Reading an antibody interface with acyl carrier protein

The starting design is an antibody Fv modelled against an acyl carrier protein from Eubacteriales, meeting it mainly through its heavy-chain loops. All structures and outcomes here are computed predictions, not measurements.

Target: MKTKERVYAILRELGHTEALREEDGLQSDLGLDSLLMVTLLVELEEALQIELDESDMNPFALATVGDVVRLAEKYGGDGNE

Starting design: VH: QVQLVQSGAEVKKPGSSVKVSCKASGGDIFFMVISWVRQAPGQGLEWMGWIFSILDAENYAQKFQGRVIITADESSNTAYMELNSLKSEDTAVYYCAKVKLSADLSALRLRLSPMDIWGQGTMVTVSS VL: DIVLTQTPLSLPVSLGDQASISCRSSQSLLLSDGKTYLHWYLQKPGQSPKLLIYKVSNRASGVPDRFSGSGSGTDFTLKISRVEAEDLGVYFCSQSDEDNTVTFGAGTKLELK

Co-folded model of the target and the binder:
């Protein structure tokens, strides 16, 4: 239900890993390639029912798991639902 | 917010080529899927193809295979559609559009969703 | 290629009427991910097409709730509960298939009686 929990579920699916920490690197630790980084942003929009600004549509601006959580919370805070 | 601004109208002779430009602002074209659609006068919409630069991927409608080339130039933030061997039937307004994507996590695929932002269109007239 | 057949091709209305536009596909649009990539666009005179409804029933940003989409498989419908003057124009359905190729219906012109 919570935004953070939804983000972690997506990242576990993409990264095939059970253990996630906010400092884990999306590419370096989770092994996400270009396709999976784009897929992450697209899935984030769909799962959270949000529309990212184009300034946020650069997947490589996201370095860590924590960066993804912060991005998601930026949009989730408006709805508070 | 993303805007797509296309090059001006063109008049071409049969057998020649046309290259229409589509400049993006408010976002980086490298991360977008840009699709091209045409509309002959008084007719419906016809999809031509798309390009997705970050994945070095493109796809073309079968009807246009071998005649259309879609490219993008990140340094100028511009996509291009080139149509070769023009015929009078190619007279149309040509649109570029940004595609919104969907994800298929089970197959690790991206799906084309709708064309959510459209350029203003470029009239190309092919006449002898 | 998947063929989309729209009916009617012309739909004369009075303002305030309910309008319904059909889009039928030559094969099921239910893809292997369990989703259907059927969209609706409105093209007003002299303008580019604009997205109204995506993935069958989702309204695009800024689209009034008088527009609704429904359907599954091969049969899809766009409804306008109370037609306003700004709704006049040509409505197109489109679909994306498993190979990310796109086709459009021929269009339905919504016009005043």
């Amino acid at each position: 239900m919570k935004t953070k929990e939804r983000v972690y579920a997506i990242l576990r699916e993409l990264g095939h890993t059970e253990a996630l920490r906010e400092e884990d690197g999306l590419q370096s630790d989770l092994g996400l390639d270009s396709l999976l980084m784009v897929t992450l942003l697209v899935e984030l929009e769909e799962a959270l029912q949000i529309e990212l600004d184009e300034s946020d549509m650069n997947p490589f601006a996201l370095a860590t798991v924590g960066d993804v959580v912060r991005l998601a919370e930026k949009y989730g805070g408006d709805g508070n639902e | 917010q993303v805007q797509l601004v296309q090059s001006g109208a063109e008049v071409k002779k049969p057998g020649s080529s046309v290259k229409v430009s589509c400049k993006a602002s408010g976002g980086d074209i490298f991360f977008m899927v840009i699709s091209w659609v045409r509309q002959a006068p008084g007719q419906g919409l016809e999809w031509m193809g798309w390009i997705f630069s970050i994945l070095d991927a493109e796809n073309y409608a079968q009807k246009f295979q071998g005649r259309v080339i879609i490219t993008a130039d990140e340094s100028s933030n511009t996509a291009y559609m080139e149509l070769n061997s023009l015929k009078s039937e190619d007279t149309a307004v040509y649109y570029c559009a940004k595609v919104k994507l969907s994800a298929d996590l089970s197959a690790l695929r991206l799906r084309l969703s709708p064309m959510d932002i459209w350029g203003q269109g470029t009239m190309v007239t092919v006449s002898s | 290629d998947i063929v989309l057949t729209q009916t009617p091709l012309s739909l004369p209305v009075s303002l305030g009427d309910q309008a319904s536009i059909s889009c039928r596909s030559s094969q099921s649009l239910l893809l292997s991910d369990g989703k259907t990539y059927l969209h609706w666009y409105l093209q007003k005179p002299g303008q580019s097409p604009k997205l109204l409804i995506y993935k069958v029933s989702n309204r695009a940003s800024g689209v009034p709730d008088r527009f609704s989409g429904s359907g599954s498989g091969t049969d899809f419908t766009l409804k306008i509960s109370r037609v306003e003057a700004e709704d006049l124009g040509v409505y197109f359905c489109s679909q994306s298939d498993e190979d990310n190729t796109v086709t459009f219906g021929a269009g339905t012109k919504l016009e005043l009686k």

H: and L: mark the antibody's heavy and light chains, each numbered sequentially, and unprefixed residues are the target's. CDR-H2 and CDR-H3 cover a largely hydrophobic helical surface including Leu35, Val38 and Val42, while light-chain lysines pair with Glu46. Each trial mutates the parent sequence, the best design so far.

Problem 1. H:Leu110 in CDR-H3 touches Leu35, Val38, Thr39 and Val42. Is it correct to say that H:L110I is predicted to outperform the parent sequence?

Solution. No, the two are about on par. Isoleucine loses Leu35 but keeps the other contacts, which seem to suffice. The parent sequence stays.

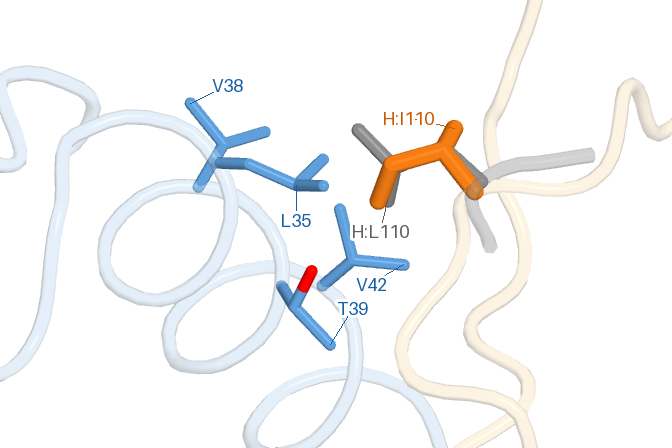
H:L110I beside Leu35, Val38, Thr39 and Val42, with the old side chain gray, the new one orange and target residues blue. The close-ups each come from a single predicted structure, whose polar contacts are dashed; the text counts only contacts that most of the models share.

Problem 2. L:Lys35 in CDR-L1 forms a salt bridge with Glu46. Is predicted binding gained or reduced with L:K35R?

Solution. Gained, and the mutation is carried forward. Arginine keeps the positive charge but only grazes Glu46 in this model, so the contacts do not explain the gain.

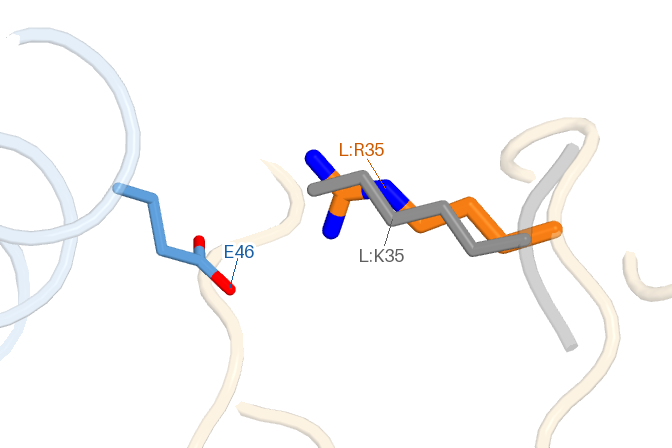
L:K35R beside Glu46.

Problem 3. L:Arg35 lies at the edge of Glu46. Characterise the predicted outcome of L:R35L.

Solution. Impaired binding, so arginine stays. Leucine makes no lasting target contact. Together with the previous trial, this suggests that a positive charge near Glu46 helps.

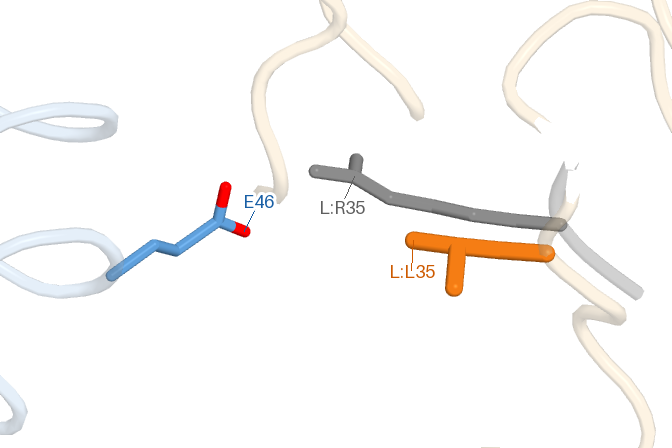
L:R35L beside Glu46.

Problem 4. In CDR-H2, H:Phe52 touches Val38; H:Ile54 touches Val38, Pro59 and Phe60; and H:Leu55 touches Ser34 and Leu35. Is the variant combining H:F52D, H:I54L and H:L55M expected to outperform the parent sequence?

Solution. No, it falls far behind and is dropped. The antibody cannot be placed reliably on the target. Aspartate would be a poor neighbour for nonpolar Val38, but this trial cannot single out any mutation.

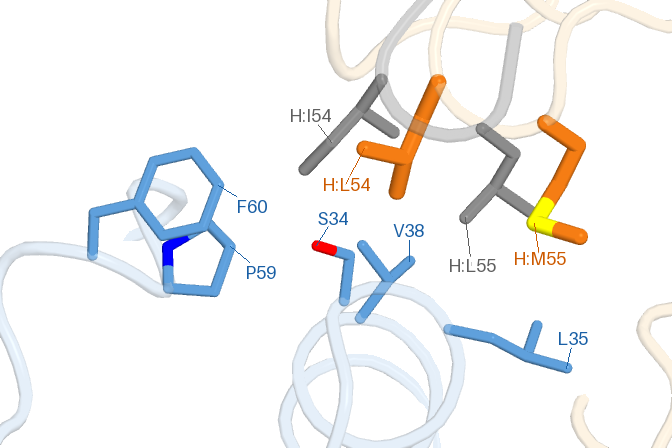
H:I54L and H:L55M beside Ser34, Leu35, Val38, Pro59 and Phe60.

Problem 5. H:Leu101 in CDR-H3 rests against Val42. Is modelled binding gained or reduced with H:L101H?

Solution. Greatly reduced, so leucine stays. No dependable binding arrangement emerges. A rigid, polar ring probably fits poorly where a flexible hydrocarbon meets valine.

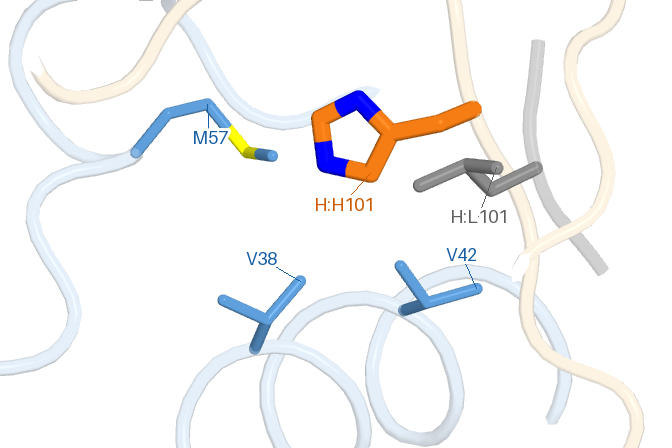
H:L101H beside Val38, Val42 and Met57.

Problem 6. Characterise the predicted outcome of H:L101T, at the same contact with Val42.

Solution. Impaired binding, and leucine again stays. Threonine still touches Val42. Elsewhere, H:Leu55 reaches Val38, and H:Asp28 comes near the like-charged Glu54. Both replacements are more polar than leucine, which suggests this position needs a substantial nonpolar side chain.

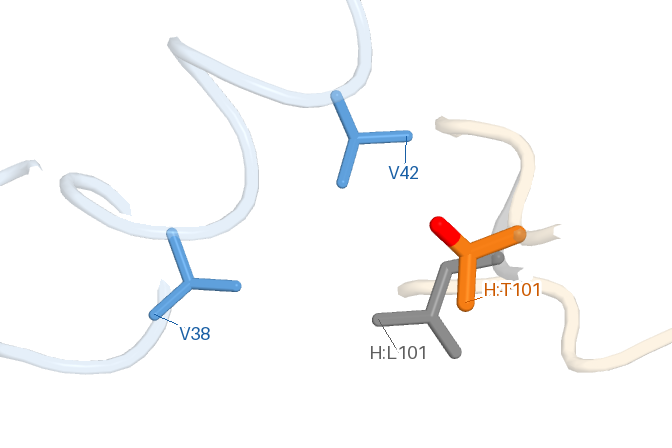
H:L101T beside Val38 and Val42.

Problem 7. H:Leu55 in CDR-H2 touches Ser34 and Leu35. Is it correct to say that H:L55I outperforms the parent sequence in predicted binding?

Solution. No, performance is roughly level and the parent sequence stays. Isoleucine gives up Ser34 but keeps Leu35, so the hydrophobic contact is probably the more useful one.

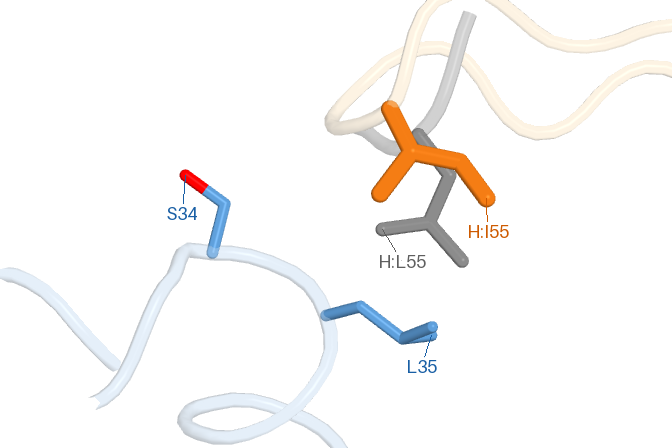
H:L55I beside Ser34 and Leu35.

Problem 8. L:Tyr37 in CDR-L1 has no persistent target contact. Is predicted binding gained or reduced with L:Y37S?

Solution. Reduced, so tyrosine stays. Serine makes no steady contact either, and the salt bridge from L:Lys55 in CDR-L2 to Glu46 disappears. The ring may help position neighbours that do touch the target.

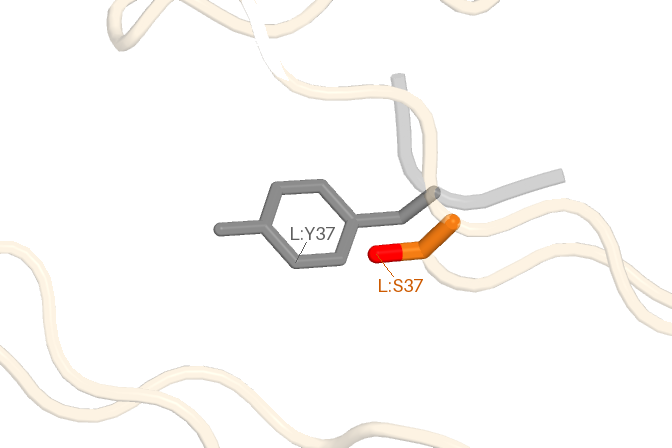
L:Y37S, with no target residue close enough to draw.

Problem 9. H:Ser102 in CDR-H3 hydrogen-bonds to Glu46. Characterise the computed outcome of H:S102E.

Solution. Impaired binding, and serine is kept. The new glutamate sits close to Glu46, and L:Lys55 loses its salt bridge there. Replacing a hydrogen-bond donor with a repelling charge likely unsettles this polar cluster.

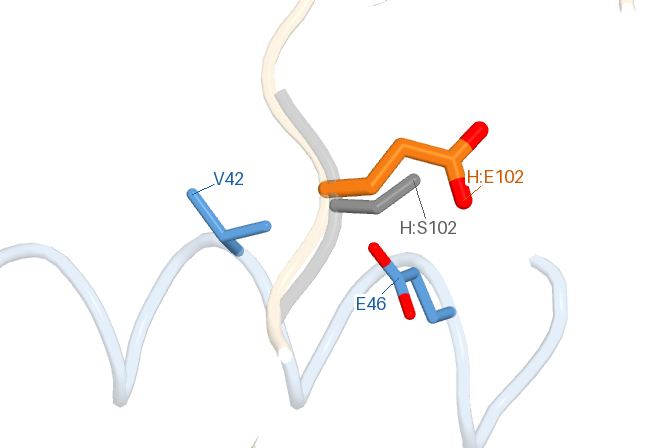
H:S102E beside Val42 and Glu46.

Problem 10. H:Pro114 in CDR-H3 makes no lasting target contact. Is H:P114N expected to outperform the parent sequence?

Solution. Yes, and it joins the parent sequence. Asparagine also lacks a steady contact, leaving the gain unexplained at the interface. Removing proline's backbone constraint may let the loop settle better.

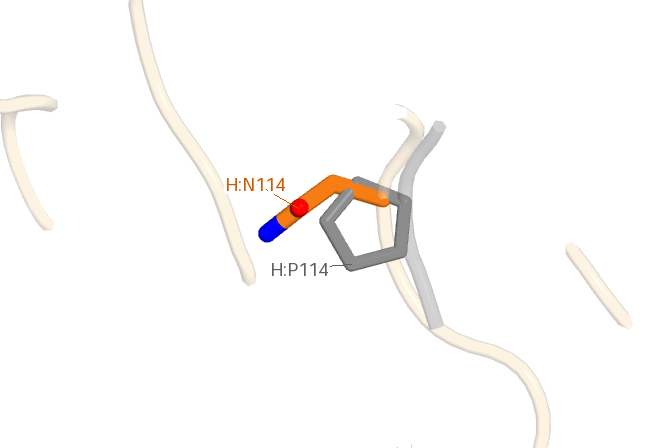
H:P114N, with no target residue close enough to draw.

Problem 11. H:Ile54 in CDR-H2 nestles against Val38, Pro59 and Phe60. Is modelled binding gained or reduced with H:I54R?

Solution. Sharply reduced, so isoleucine stays. Arginine retains only Phe60. Although the target is acidic overall, this patch is nonpolar and probably offers the charge no partner.

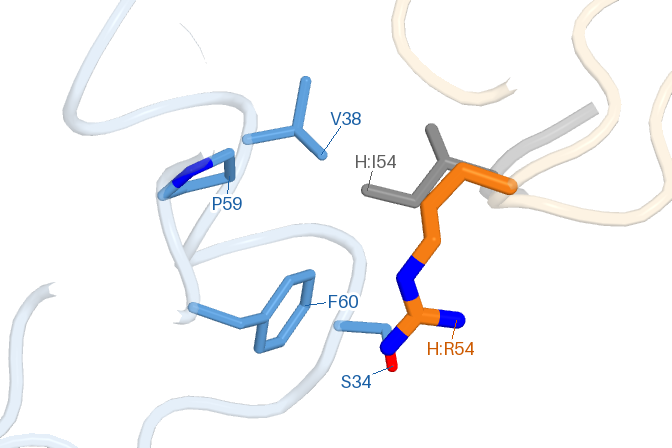
H:I54R beside Ser34, Val38, Pro59 and Phe60.

Problem 12. H:Gly27 in CDR-H1 brushes Glu54, and H:Leu110 touches Leu35, Val38, Thr39 and Val42. In the current parent sequence, L:Arg35 forms a salt bridge with Glu46. Characterise the predicted outcome of H:G27A, H:L110R and L:R35Y together.

Solution. Severely impaired binding, and none is kept. The model finds no trustworthy placement. Putting a charge on the hydrophobic surface and removing one near Glu46 could both hurt, but the effects cannot be separated.

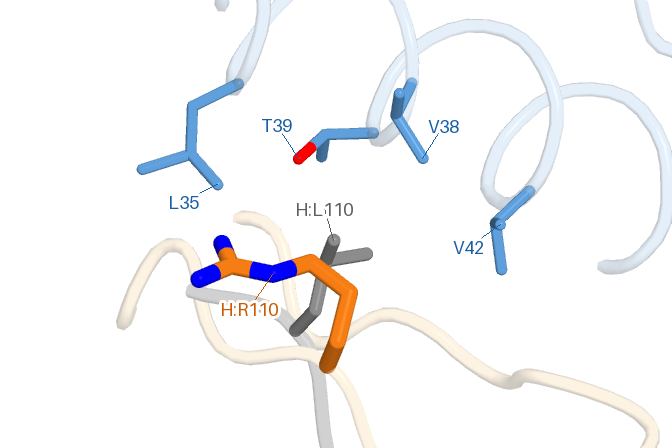
H:L110R beside Leu35, Val38, Thr39 and Val42.

Problem 13. In CDR-H3, H:Leu105 touches Glu13, Leu14 and Glu43; H:Leu108 touches Leu36; and H:Leu110 touches Leu35, Val38, Thr39 and Val42. Is the variant with H:L105I, H:L108Q and H:L110T predicted to outperform the parent sequence?

Solution. Yes, and all three are carried forward. H:Ile105 keeps the same neighbours, while H:Thr110 retains only Val38 and Thr39. H:Gln108 lies against Leu14 and Leu36, and hydrogen-bonds to His16 and the backbone of Glu13 and Leu14. Its amide can satisfy polar groups that leucine cannot, a plausible source of the gain, though no variant isolates it.

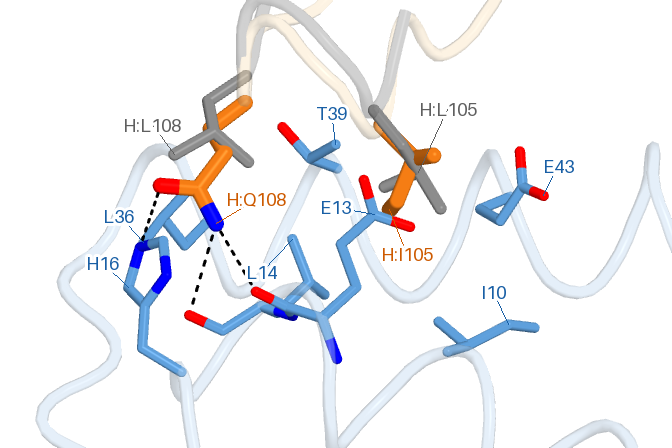
H:L108Q and H:L105I beside Glu13, Leu14, His16, Leu36 and Glu43.

Problem 14. H:Phe52 in CDR-H2 leans on Val38. Is predicted binding gained or reduced with H:F52K?

Solution. Greatly reduced, so phenylalanine stays. Lysine makes no stable target contact. Valine probably needs a nonpolar partner here, which also fits the poor showing of the earlier variant containing H:F52D.

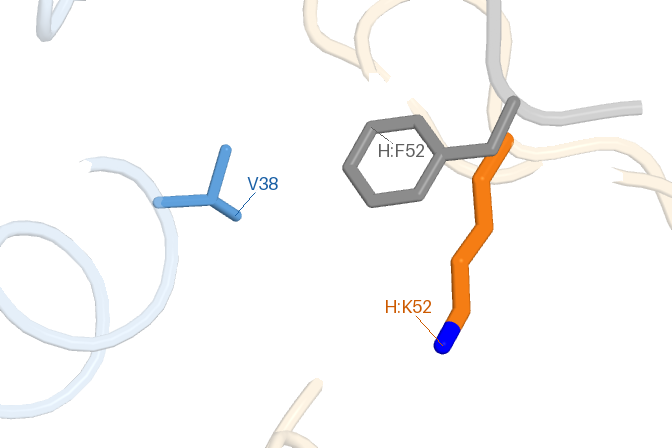
H:F52K beside Val38.

Problem 15. H:Ile105 in CDR-H3 touches Glu13, Leu14 and Glu43. Characterise the predicted outcome of H:I105Y.

Solution. Strongly impaired binding, so isoleucine stays. Tyrosine touches and hydrogen-bonds to Glu43, and H:Lys100 gains a salt bridge with Glu45. However, the contacts with Glu13 and Leu14 vanish, as does the bond from H:Gln108 to the Leu14 backbone. The ring seems too bulky for a site that accepts leucine or isoleucine.

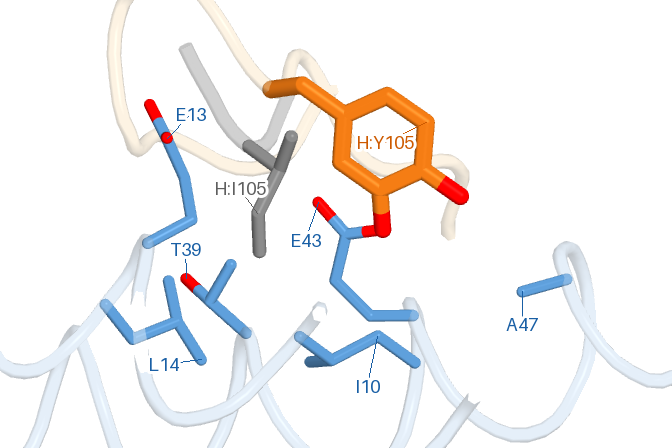
H:I105Y beside Ile10, Glu13, Leu14, Thr39 and Glu43.

The best design overall comes from trial 13 and carries L:K35R, H:P114N, H:L105I, H:L108Q and H:L110T. Its predicted binding is far better than that of the starting design, and its interface is modelled with confidence.

Final design: VH: QVQLVQSGAEVKKPGSSVKVSCKASGGDIFFMVISWVRQAPGQGLEWMGWIFSILDAENYAQKFQGRVIITADESSNTAYMELNSLKSEDTAVYYCAKVKLSADISAQRTRLSNMDIWGQGTMVTVSS VL: DIVLTQTPLSLPVSLGDQASISCRSSQSLLLSDGRTYLHWYLQKPGQSPKLLIYKVSNRASGVPDRFSGSGSGTDFTLKISRVEAEDLGVYFCSQSDEDNTVTFGAGTKLELK

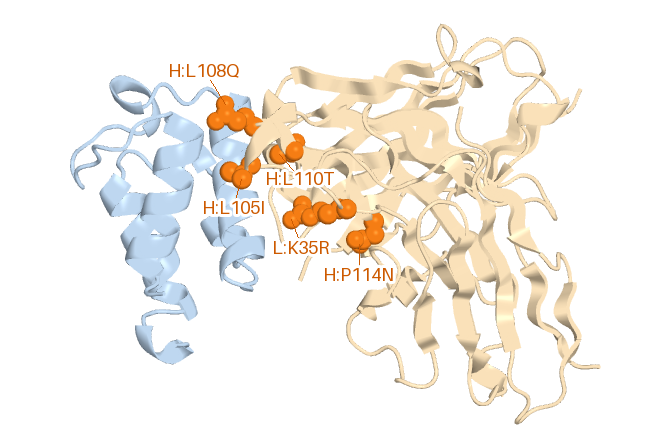
The final complex, with the target pale blue, the antibody pale orange and side chains that differ from the start as orange spheres.

The predictions favor nonpolar cover for the target's hydrophobic surface: H:Phe52 and H:Ile54 around Val38, Pro59 and Phe60, H:Leu101 on Val42, and leucine or isoleucine at H:55 against Leu35. H:110 tolerates leucine or isoleucine, and threonine in the final combination. Near Glu13 and Leu14, the favored pairing is an aliphatic side chain at H:105 with hydrogen-bonding glutamine at H:108.

Around Glu46, the models favor hydrogen-bond donors and positive charges, supplied by H:Ser102, the H:Ala103 backbone, L:Arg35 and L:Lys55. Just behind the interface, they prefer tyrosine to serine at L:37 and asparagine to proline at H:114. They disfavor charged or polar replacements at H:52, H:54 and H:101, a negative charge beside Glu46, and a bulky ring at H:105.